The target is a bacterial protein of the NIPSNAP family, or possibly one domain of it.

Target sequence: MIYELRIYTCKPGSVNKVLQMWRERGRAMLEPYFGMVGQWVGESGTCNQIYTLWAFKDLNHRQEARQALLKHPGFAEYLEECRQHYVTQEAVFLSPTELSPLK

Starting binder, a 92-residue minibinder: HRSLAEISGEIFVKLLYEAQKENKSKGGNALYLLVRALLAELGYNPDKAQIVVTFRDGLVSKIKITVAGQEYIIRFSKEDKERLKPFVEDFN

Folding the sequences together gives this model.
Amino acid sequence: MIYELRIYTCKPGSVNKVLQMWRERGRAMLEPYFGMVGQWVGESGTCNQIYTLWAFKDLNHRQEARQALLKHPGFAEYLEECRQHYVTQEAVFLSPTELSPLK
Amino acid sequence: HRSLAEISGEIFVKLLYEAQKENKSKGGNALYLLVRALLAELGYNPDKAQIVVTFRDGLVSKIKITVAGQEYIIRFSKEDKERLKPFVEDFN
């Protein structure tokens, strides 16, 4: 498995709006293609952050999933609306260690 | 190139366009795959490297590579960021 940690730094006051859009629209669009390991809201340190950890079999799987998602009706509009709430985005690609409970 | 430290943003963009022409590999994987290929060519194990891509204003602002206890940062000029757009489809 390969993992991608997405770190979104949102504009002040917009974290709940982004989570609402995920709950109401985004989950249904992404869930068929992407395996969410977890999603967290930052409780300390840098403010206004959402952390989402995704799992893929490999990079080919990730590419196929992204291509399918880009063709999903309404995804482009959802994505553009979400971007209005972000300051920065980070993508961290991770491989599990032998000690990880997730492999 | 013989060293990861000698890879500037300009060199990285040139290599990315060359790799894309030959392989037709696309999308959000292209930057990652090129970094892995460069690591392997320079004698590193790509599976033992950490790669972090930072986006600002919808554009890639930097790539950080941590490998063998060393940290390397590839930064992009304004012009190079624009040239990266075709490879940065949907890193949202």
């Amino acid at each position: 498995m390969i993992y991608e940690l997405r770190i979104y730094t949102c504009k002040p006051g917009s974290v709940n709006k982004v989570l609402q859009m995920w709950r109401e629209r985004g989950r249904a669009m992404l869930e068929p293609y992407f395996g969410m390991v977890g999603q967290w809201v930052g409780e300390s340190g840098t403010c206004n952050q959402i952390y989402t950890l995704w799992a893929f079999k490999d990079l080919n799987h990730r590419q196929e999933a992204r291509q399918a998602l880009l063709k999903h009706p309404g995804f482009a509009e959802y994505l553009e609306e979400c971007r209005q709430h972000y300051v920065t985005q980070e993508a961290v690609f991770l491989s599990p260690t032998e000690l990880s409970p997730l492999k | 190139h013989r060293s990861l430290a000698e890879i500037s943003g300009e060199i990285f963009v040139k290599l990315l366009y060359e790799a894309q022409k030959e392989n037709k590999s696309k999308g959000g994987n292209a930057l990652y795959l090129l970094v892995r290929a460069l690591l392997a060519e320079l004698g590193y194990n790509p599976d033992k490297a950490q790669i972090v891509v930072t986006f600002r204003d919808g554009l890639v602002s930097k790539i950080k590579i941590t490998v063998a206890g060393q940290e390397y940062i590839i930064r992009f000029s304004k012009e190079d960021k624009e040239r990266l757009k075709p490879f940065v489809e949907d890193f949202n």

The site combines an exposed β-strand, target V87 to F93, with helices carrying L59, R62, Q63, R66, L79 and R83. The binder pairs its first strand with that target strand, rests its second helix against target L59, and lays its C-terminal tail among the arginines. All structures and binding effects here are computed rather than measured, so they may be mistaken.

Each step applies two edits to the working design, meaning the best binder so far.

## Step 1: R56Q/D57P

Binder R56 grazes target V87 and T88, while D57, in the following loop, has no consistent contact. The variant is predicted to bind more weakly and has no reliable pose. Proline may distort the turn after the pairing strand, although the two edits cannot be separated.

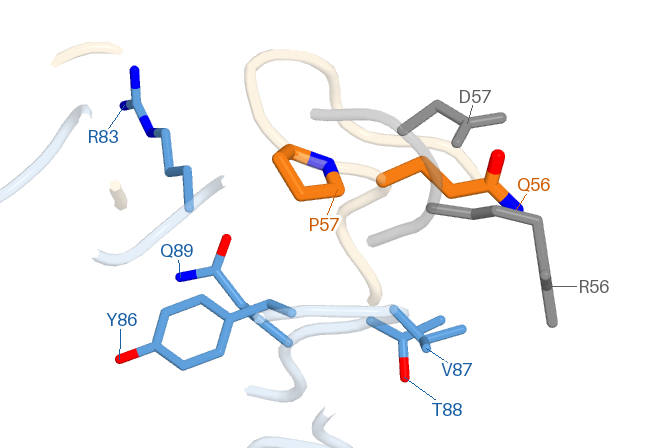
R56Q/D57P near target V87 and T88, with old side chains in gray, new ones in orange and target residues in blue. Here and below, any dashes link polar atoms that lie close in one sampled model; some don't hold up in repeat predictions, and the text doesn't count them.

## Step 2: Y32W/R36L

On the second helix, Y32 lies against target I2, L59 and F93, and R36 has no stable partner. The pair is predicted to be neutral. Tryptophan keeps target L59 and F93 but loses I2, and the leucine only brushes L59, so the added hydrophobic bulk seems to find little more to bury.

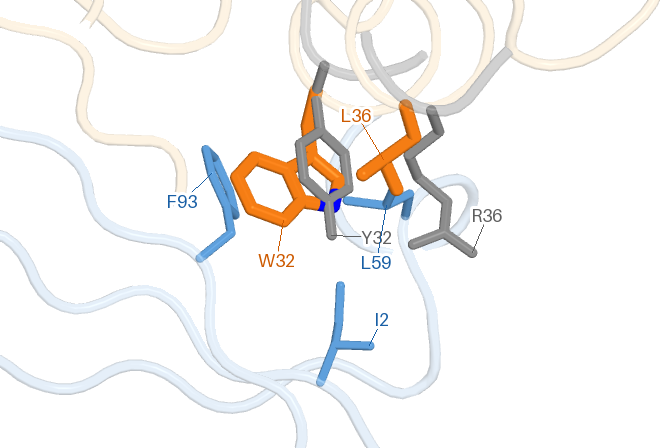
Y32W/R36L beside target I2, L59 and F93.

## Step 3: D90I/F91D

In the binder's tail, D90 forms a salt bridge with target R83, and the backbones of D90 and F91 hydrogen-bond to target R66 and R6 respectively. Predicted binding is about the same. Isoleucine trades the bridge for packing against target L70 and L79, while the new aspartate pairs with target R6. Gains and losses plausibly cancel.

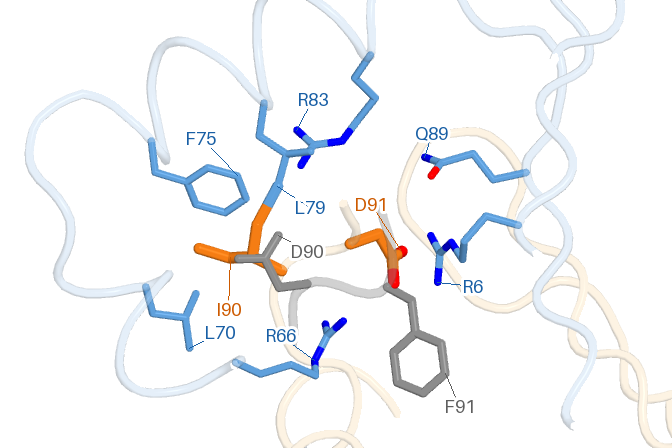
D90I/F91D among target R6, R66, L70, L79 and R83.

## Step 4: V53E/D90Q

Binder V53 sits in the middle of the pairing strand, backbone to backbone with target A91, and D90 pairs with target R83. This variant underperforms in silico by a large margin, with no dependable pose. Glutamate may bury a charge where a strand-favoring valine sat, though the edit to D90 could contribute.

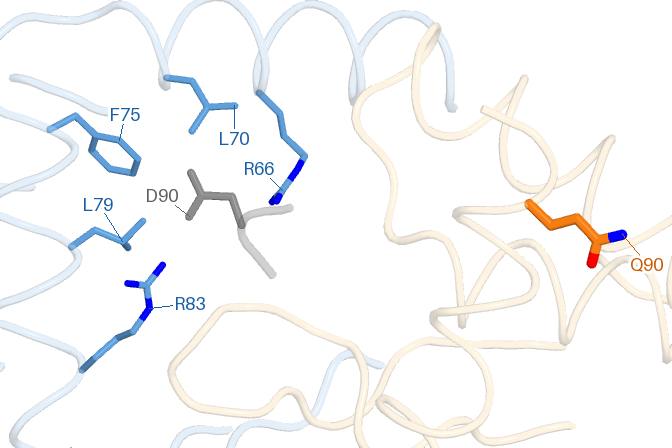
D90Q, overlaid on the working design's pose, near target R66, L79 and R83.

## Step 5: N29T/V52R

Binder N29 hydrogen-bonds to target R62 and the L59 backbone, and V52 touches target V92. The modelled interface neither improves nor deteriorates appreciably. Threonine packs against target L59 and Q63 and bonds to the latter, while arginine adds a salt bridge to target E90. An exposed bridge competes with water, which may limit its value.

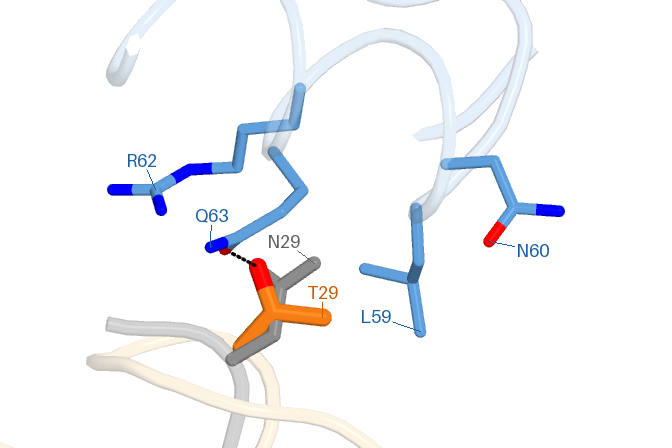
N29T beside target L59, N60, R62 and Q63.

## Step 6: L33P/E89D

Binder L33 rests on target L59, and the backbone of E89 bonds to target R66. Together the edits are predicted to be neutral. Proline hardly reaches target L59, and binder N29 loses its hold there too, but the aspartate forms a salt bridge with target R62. A better-anchored tail may offset a looser helix.

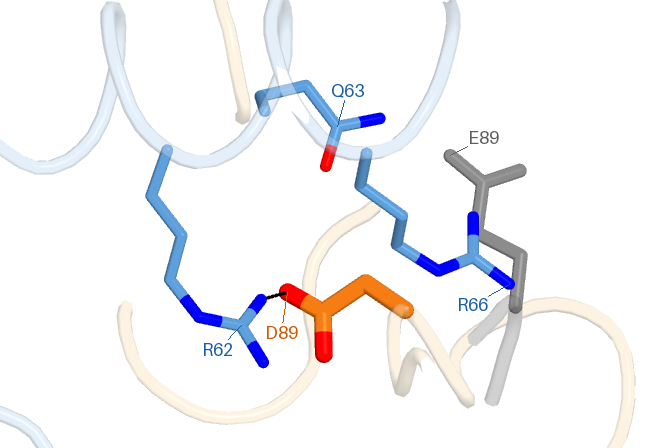
E89D near target R62, Q63 and R66, with the old binder overlaid on the new pose.

## Step 7: L33S/D57L

The binder's L33, which contacts target L59, is now replaced along with D57, which has no lasting contact. Predicted binding is weaker, and the pose is too uncertain to read. Serine gives up hydrophobic surface, but proline is tolerated there in step 6, so leucine in the loop is also a suspect.

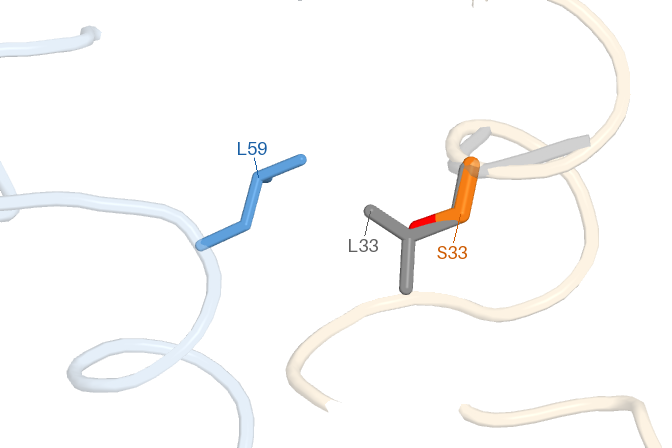
L33S next to target L59.

## Step 8: V52L/E89R

Binder V52 leans on target V92, and E89 holds target R66 through its backbone. The variant underperforms in silico and cannot be placed with confidence. Since position 52 accepts arginine in step 5, the likelier cause is the charge reversal at 89, close to target R62 and R66.

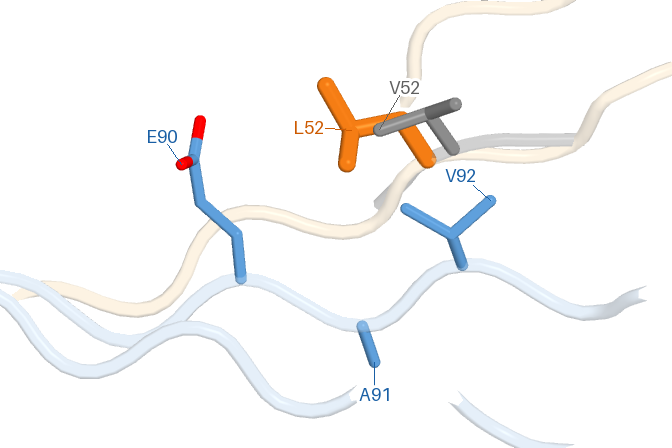
V52L across from target E90, A91 and V92.

## Step 9: F55T/N92R

Binder F55 pairs with and packs against target Q89; the terminal N92 bonds to target Y8 and touches L79 and R83. Predicted binding hardly changes. Threonine keeps the backbone pairing without the packing, suggesting that the ring is dispensable. Arginine gains a salt bridge to target E80, perhaps offset by repulsion from target R83.

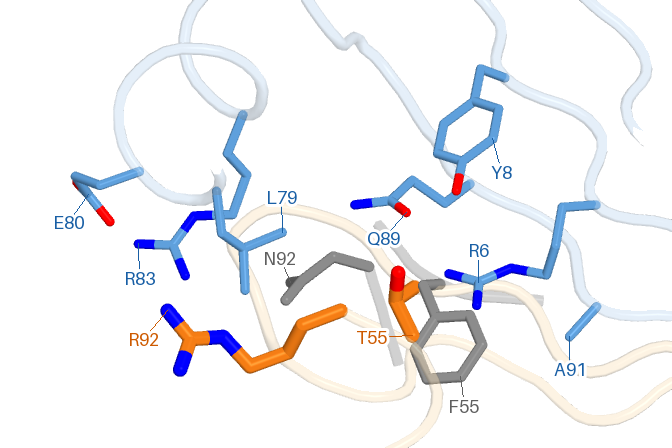
F55T/N92R with target L79, E80, R83 and Q89.

## Step 10: I51Y/D57F

Binder I51 makes a backbone hydrogen bond with target F93, while D57 lies past the strand's other end. This pair is predicted to be deleterious. Without a trustworthy pose, contacts cannot say why. Tyrosine may crowd the strand, but this is also the third weaker variant with a nonpolar residue at 57.

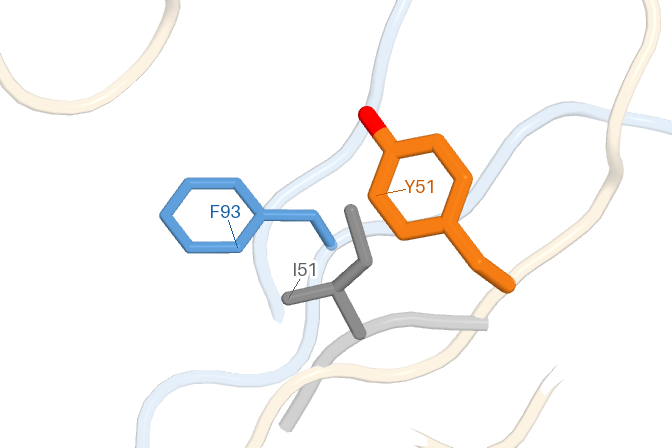
I51Y, overlaid on the working design's pose, beside target F93.

## Step 11: K26G/F55Y

K26, in the loop before the binder's second helix, bonds through its backbone to target Q63, and F55 sits against target Q89. The variant performs on a par with the working design in silico. Tyrosine reproduces the phenylalanine contacts, while glycine lets go of target Q63, so that bond appears to matter little.

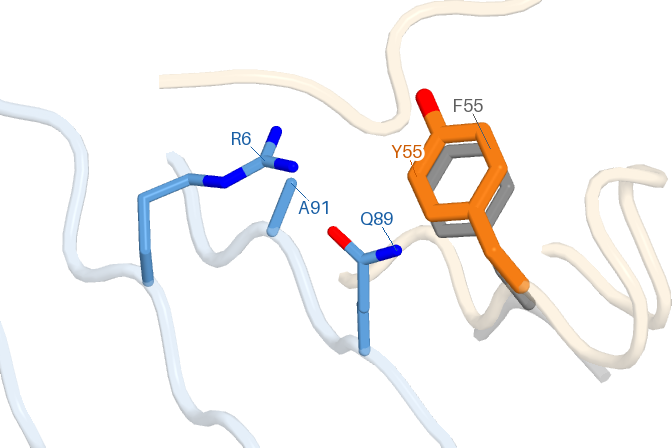
F55Y near target R6, Q89 and A91.

## Step 12: K26E/D57E

Of these two binder loop residues, only K26 has a steady partner, target Q63. The predicted effect is neutral. E26 just skims that glutamine, E57 stays free, and binder N29 shifts its hydrogen bonds to target N60 and Q63. Tolerance of glutamate fits the idea that position 57 prefers a polar or acidic residue.

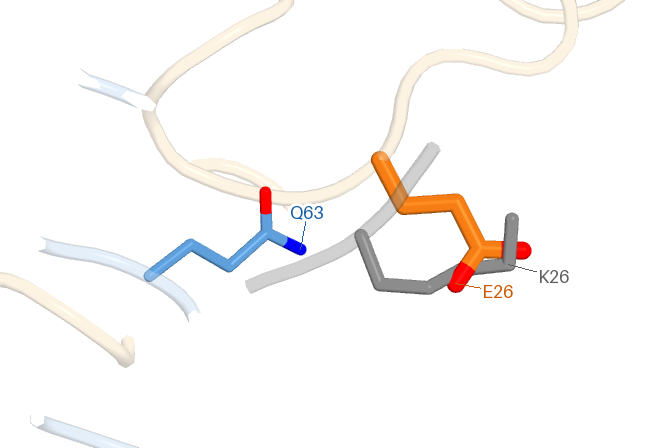
K26E next to target Q63.

## Step 13: D90L/N92D

Binder D90 engages target R66 and R83, and N92 contacts target Y8, L79 and R83. The modelled interface holds level. Leucine makes only glancing contacts, while D92 bonds through its backbone to target R6 and Y8. The tail keeps its net charge, which may cushion the loss of the salt bridge.

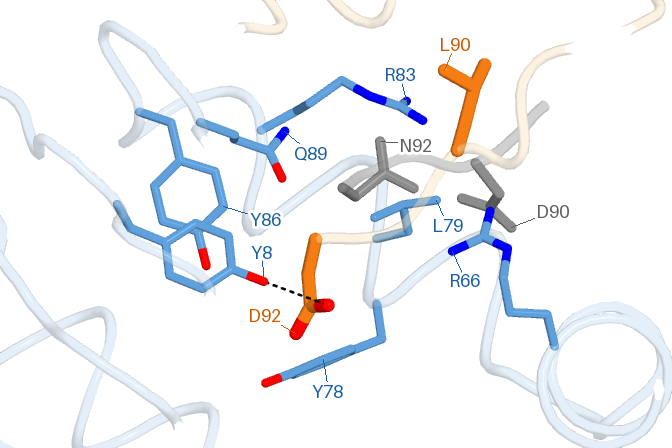
D90L/N92D among target Y8, R66, L79 and R83.

## Step 14: R56L/N92L

Binder R56 lightly touches target V87 and T88, and the N92 side chain lies against target L79 and R83. The variant is predicted to bind about as tightly as the working design. L56 remains peripheral, and L92 keeps target L79 while its backbone bonds to target R6. Neither leucine seems to find a pocket.

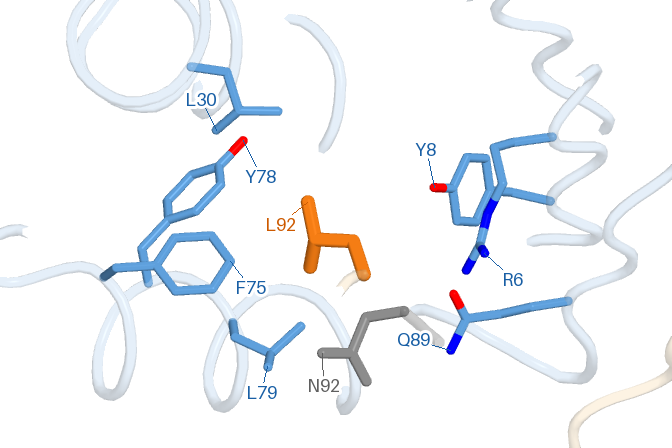
N92L near target R6, Y8 and L79.

## Step 15: D90V/N92M

These edits replace the binder side chains that bridge to target R83 and pack against L79 and R83. Predicted binding is essentially unchanged. Both new residues make only backbone hydrogen bonds, to target R66 and R6 respectively, suggesting that the original side chains contribute little in this design.

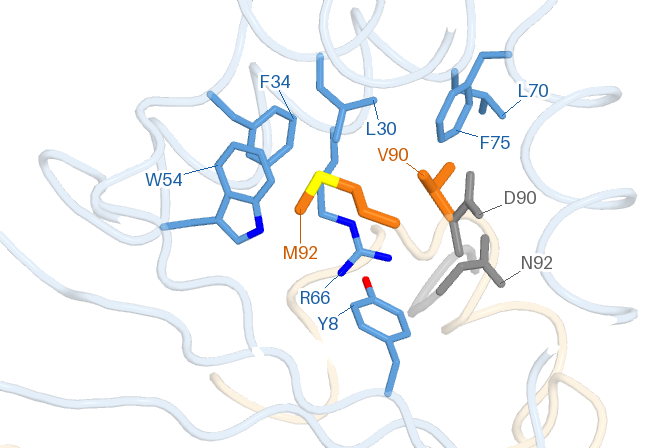
D90V/N92M with target Y8, R66, L70 and F75.

## Step 16: E89K/D90N

Both of these binder acids bond to target R66 through their backbones, and D90 also pairs with target R83. The modelled interface deteriorates, leaving no convincing pose. Removing two negative charges and adding a positive one probably suits this arginine-rich patch poorly, echoing step 8.

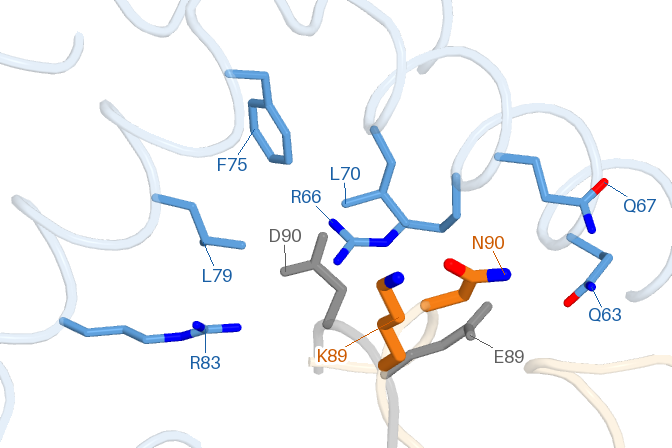
E89K/D90N near target Q63, R66, Q67 and R83.

## Step 17: G28L/Y32M

The working design is still the starting sequence. Its G28, on the second helix, only skirts target R62, Q63 and R66, while Y32, one turn along, touches target I2, L59 and F93. The variant is predicted to bind far more tightly and becomes the working design.

Leucine packs against target R62 and F93, and methionine retains L59 and F93. Elsewhere, binder R56 settles onto target T88, and E89 gains a salt bridge to target R62 and a backbone bond to R6. Leucine probably fills space that glycine leaves empty and steadies the helix, while flexible methionine may make room for it. Neither edit is tested alone, so the credit belongs to the pair.

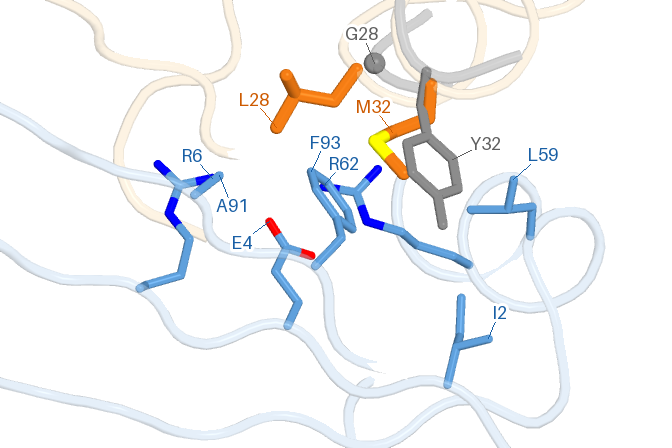
G28L/Y32M against target L59, R62, A91 and F93.

## Step 18: M32H/V88S

Binder M32 contacts target L59 and F93, and V88 in the tail has no regular partner. The variant outperforms the working design in silico, and both edits are carried forward.

Histidine touches only target F93, and serine stays free. Binder L28 now also reaches target A91, and K24 and K26 add contacts with target Q63, although the backbone bond from binder I51 to target F93 is among the contacts lost. The binder may be reseating around L28, but the contacts do not show which edit is responsible.

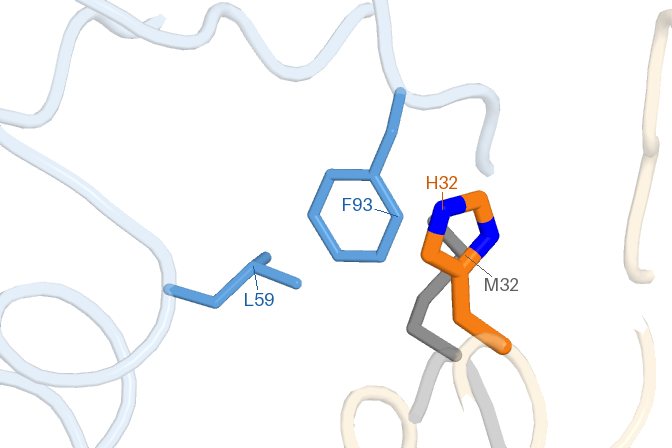
M32H beside target L59 and F93.

## Step 19: L33M/D90H

In the working design, L33 sits against target L59 and D90 forms its salt bridge with target R83. Predicted binding is weaker, so neither edit is kept. Methionine scarcely meets target L59, and histidine replaces the bridge with packing on target R83 and a backbone bond to Q89. Looser helix packing, the lost charge or both could be responsible.

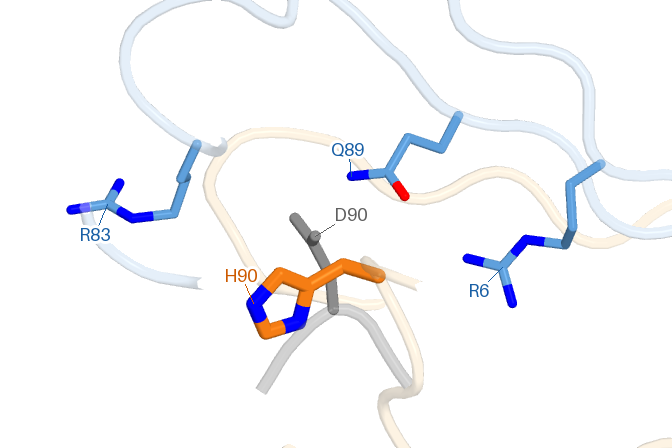
D90H near target R6, R83 and Q89.

## The resulting design

The best design overall is G28L/Y32H/V88S relative to the start. It has a confidently modelled interface and is predicted to bind far more tightly.

Final sequence: HRSLAEISGEIFVKLLYEAQKENKSKGLNALHLLVRALLAELGYNPDKAQIVVTFRDGLVSKIKITVAGQEYIIRFSKEDKERLKPFSEDFN

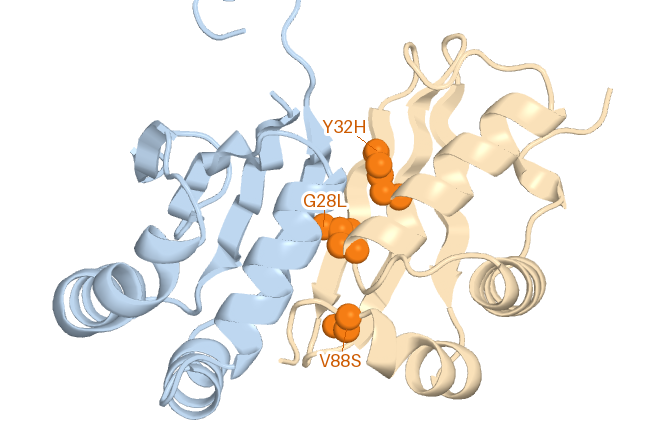
The final complex, with the target in pale blue, the binder in pale orange and side chains that differ from the start as orange spheres.

## What this target wants

The predictions favor a binder helix that covers the patch formed by target L59, R62, A91 and F93. The best combination has leucine at binder position 28 and histidine at 32, though each arrives with another edit, supported by a small polar residue at 29 and leucine at 33.

Along the strand, they favor backbone pairing from binder positions 53 and 55 to target A91 and Q89. Valine is the safe choice at 53, while 55 accepts threonine or tyrosine. In the tail, they favor an acid at 89 facing target R62 and R66. Binder position 92 is permissive, and 90 tolerates aliphatic residues in the starting design, although the best design keeps aspartate there for target R83.

With the caveat that every edit is tested in a pair, the predictions argue against a charge at binder position 53, a nonpolar residue at 57, and lysine or arginine at 89.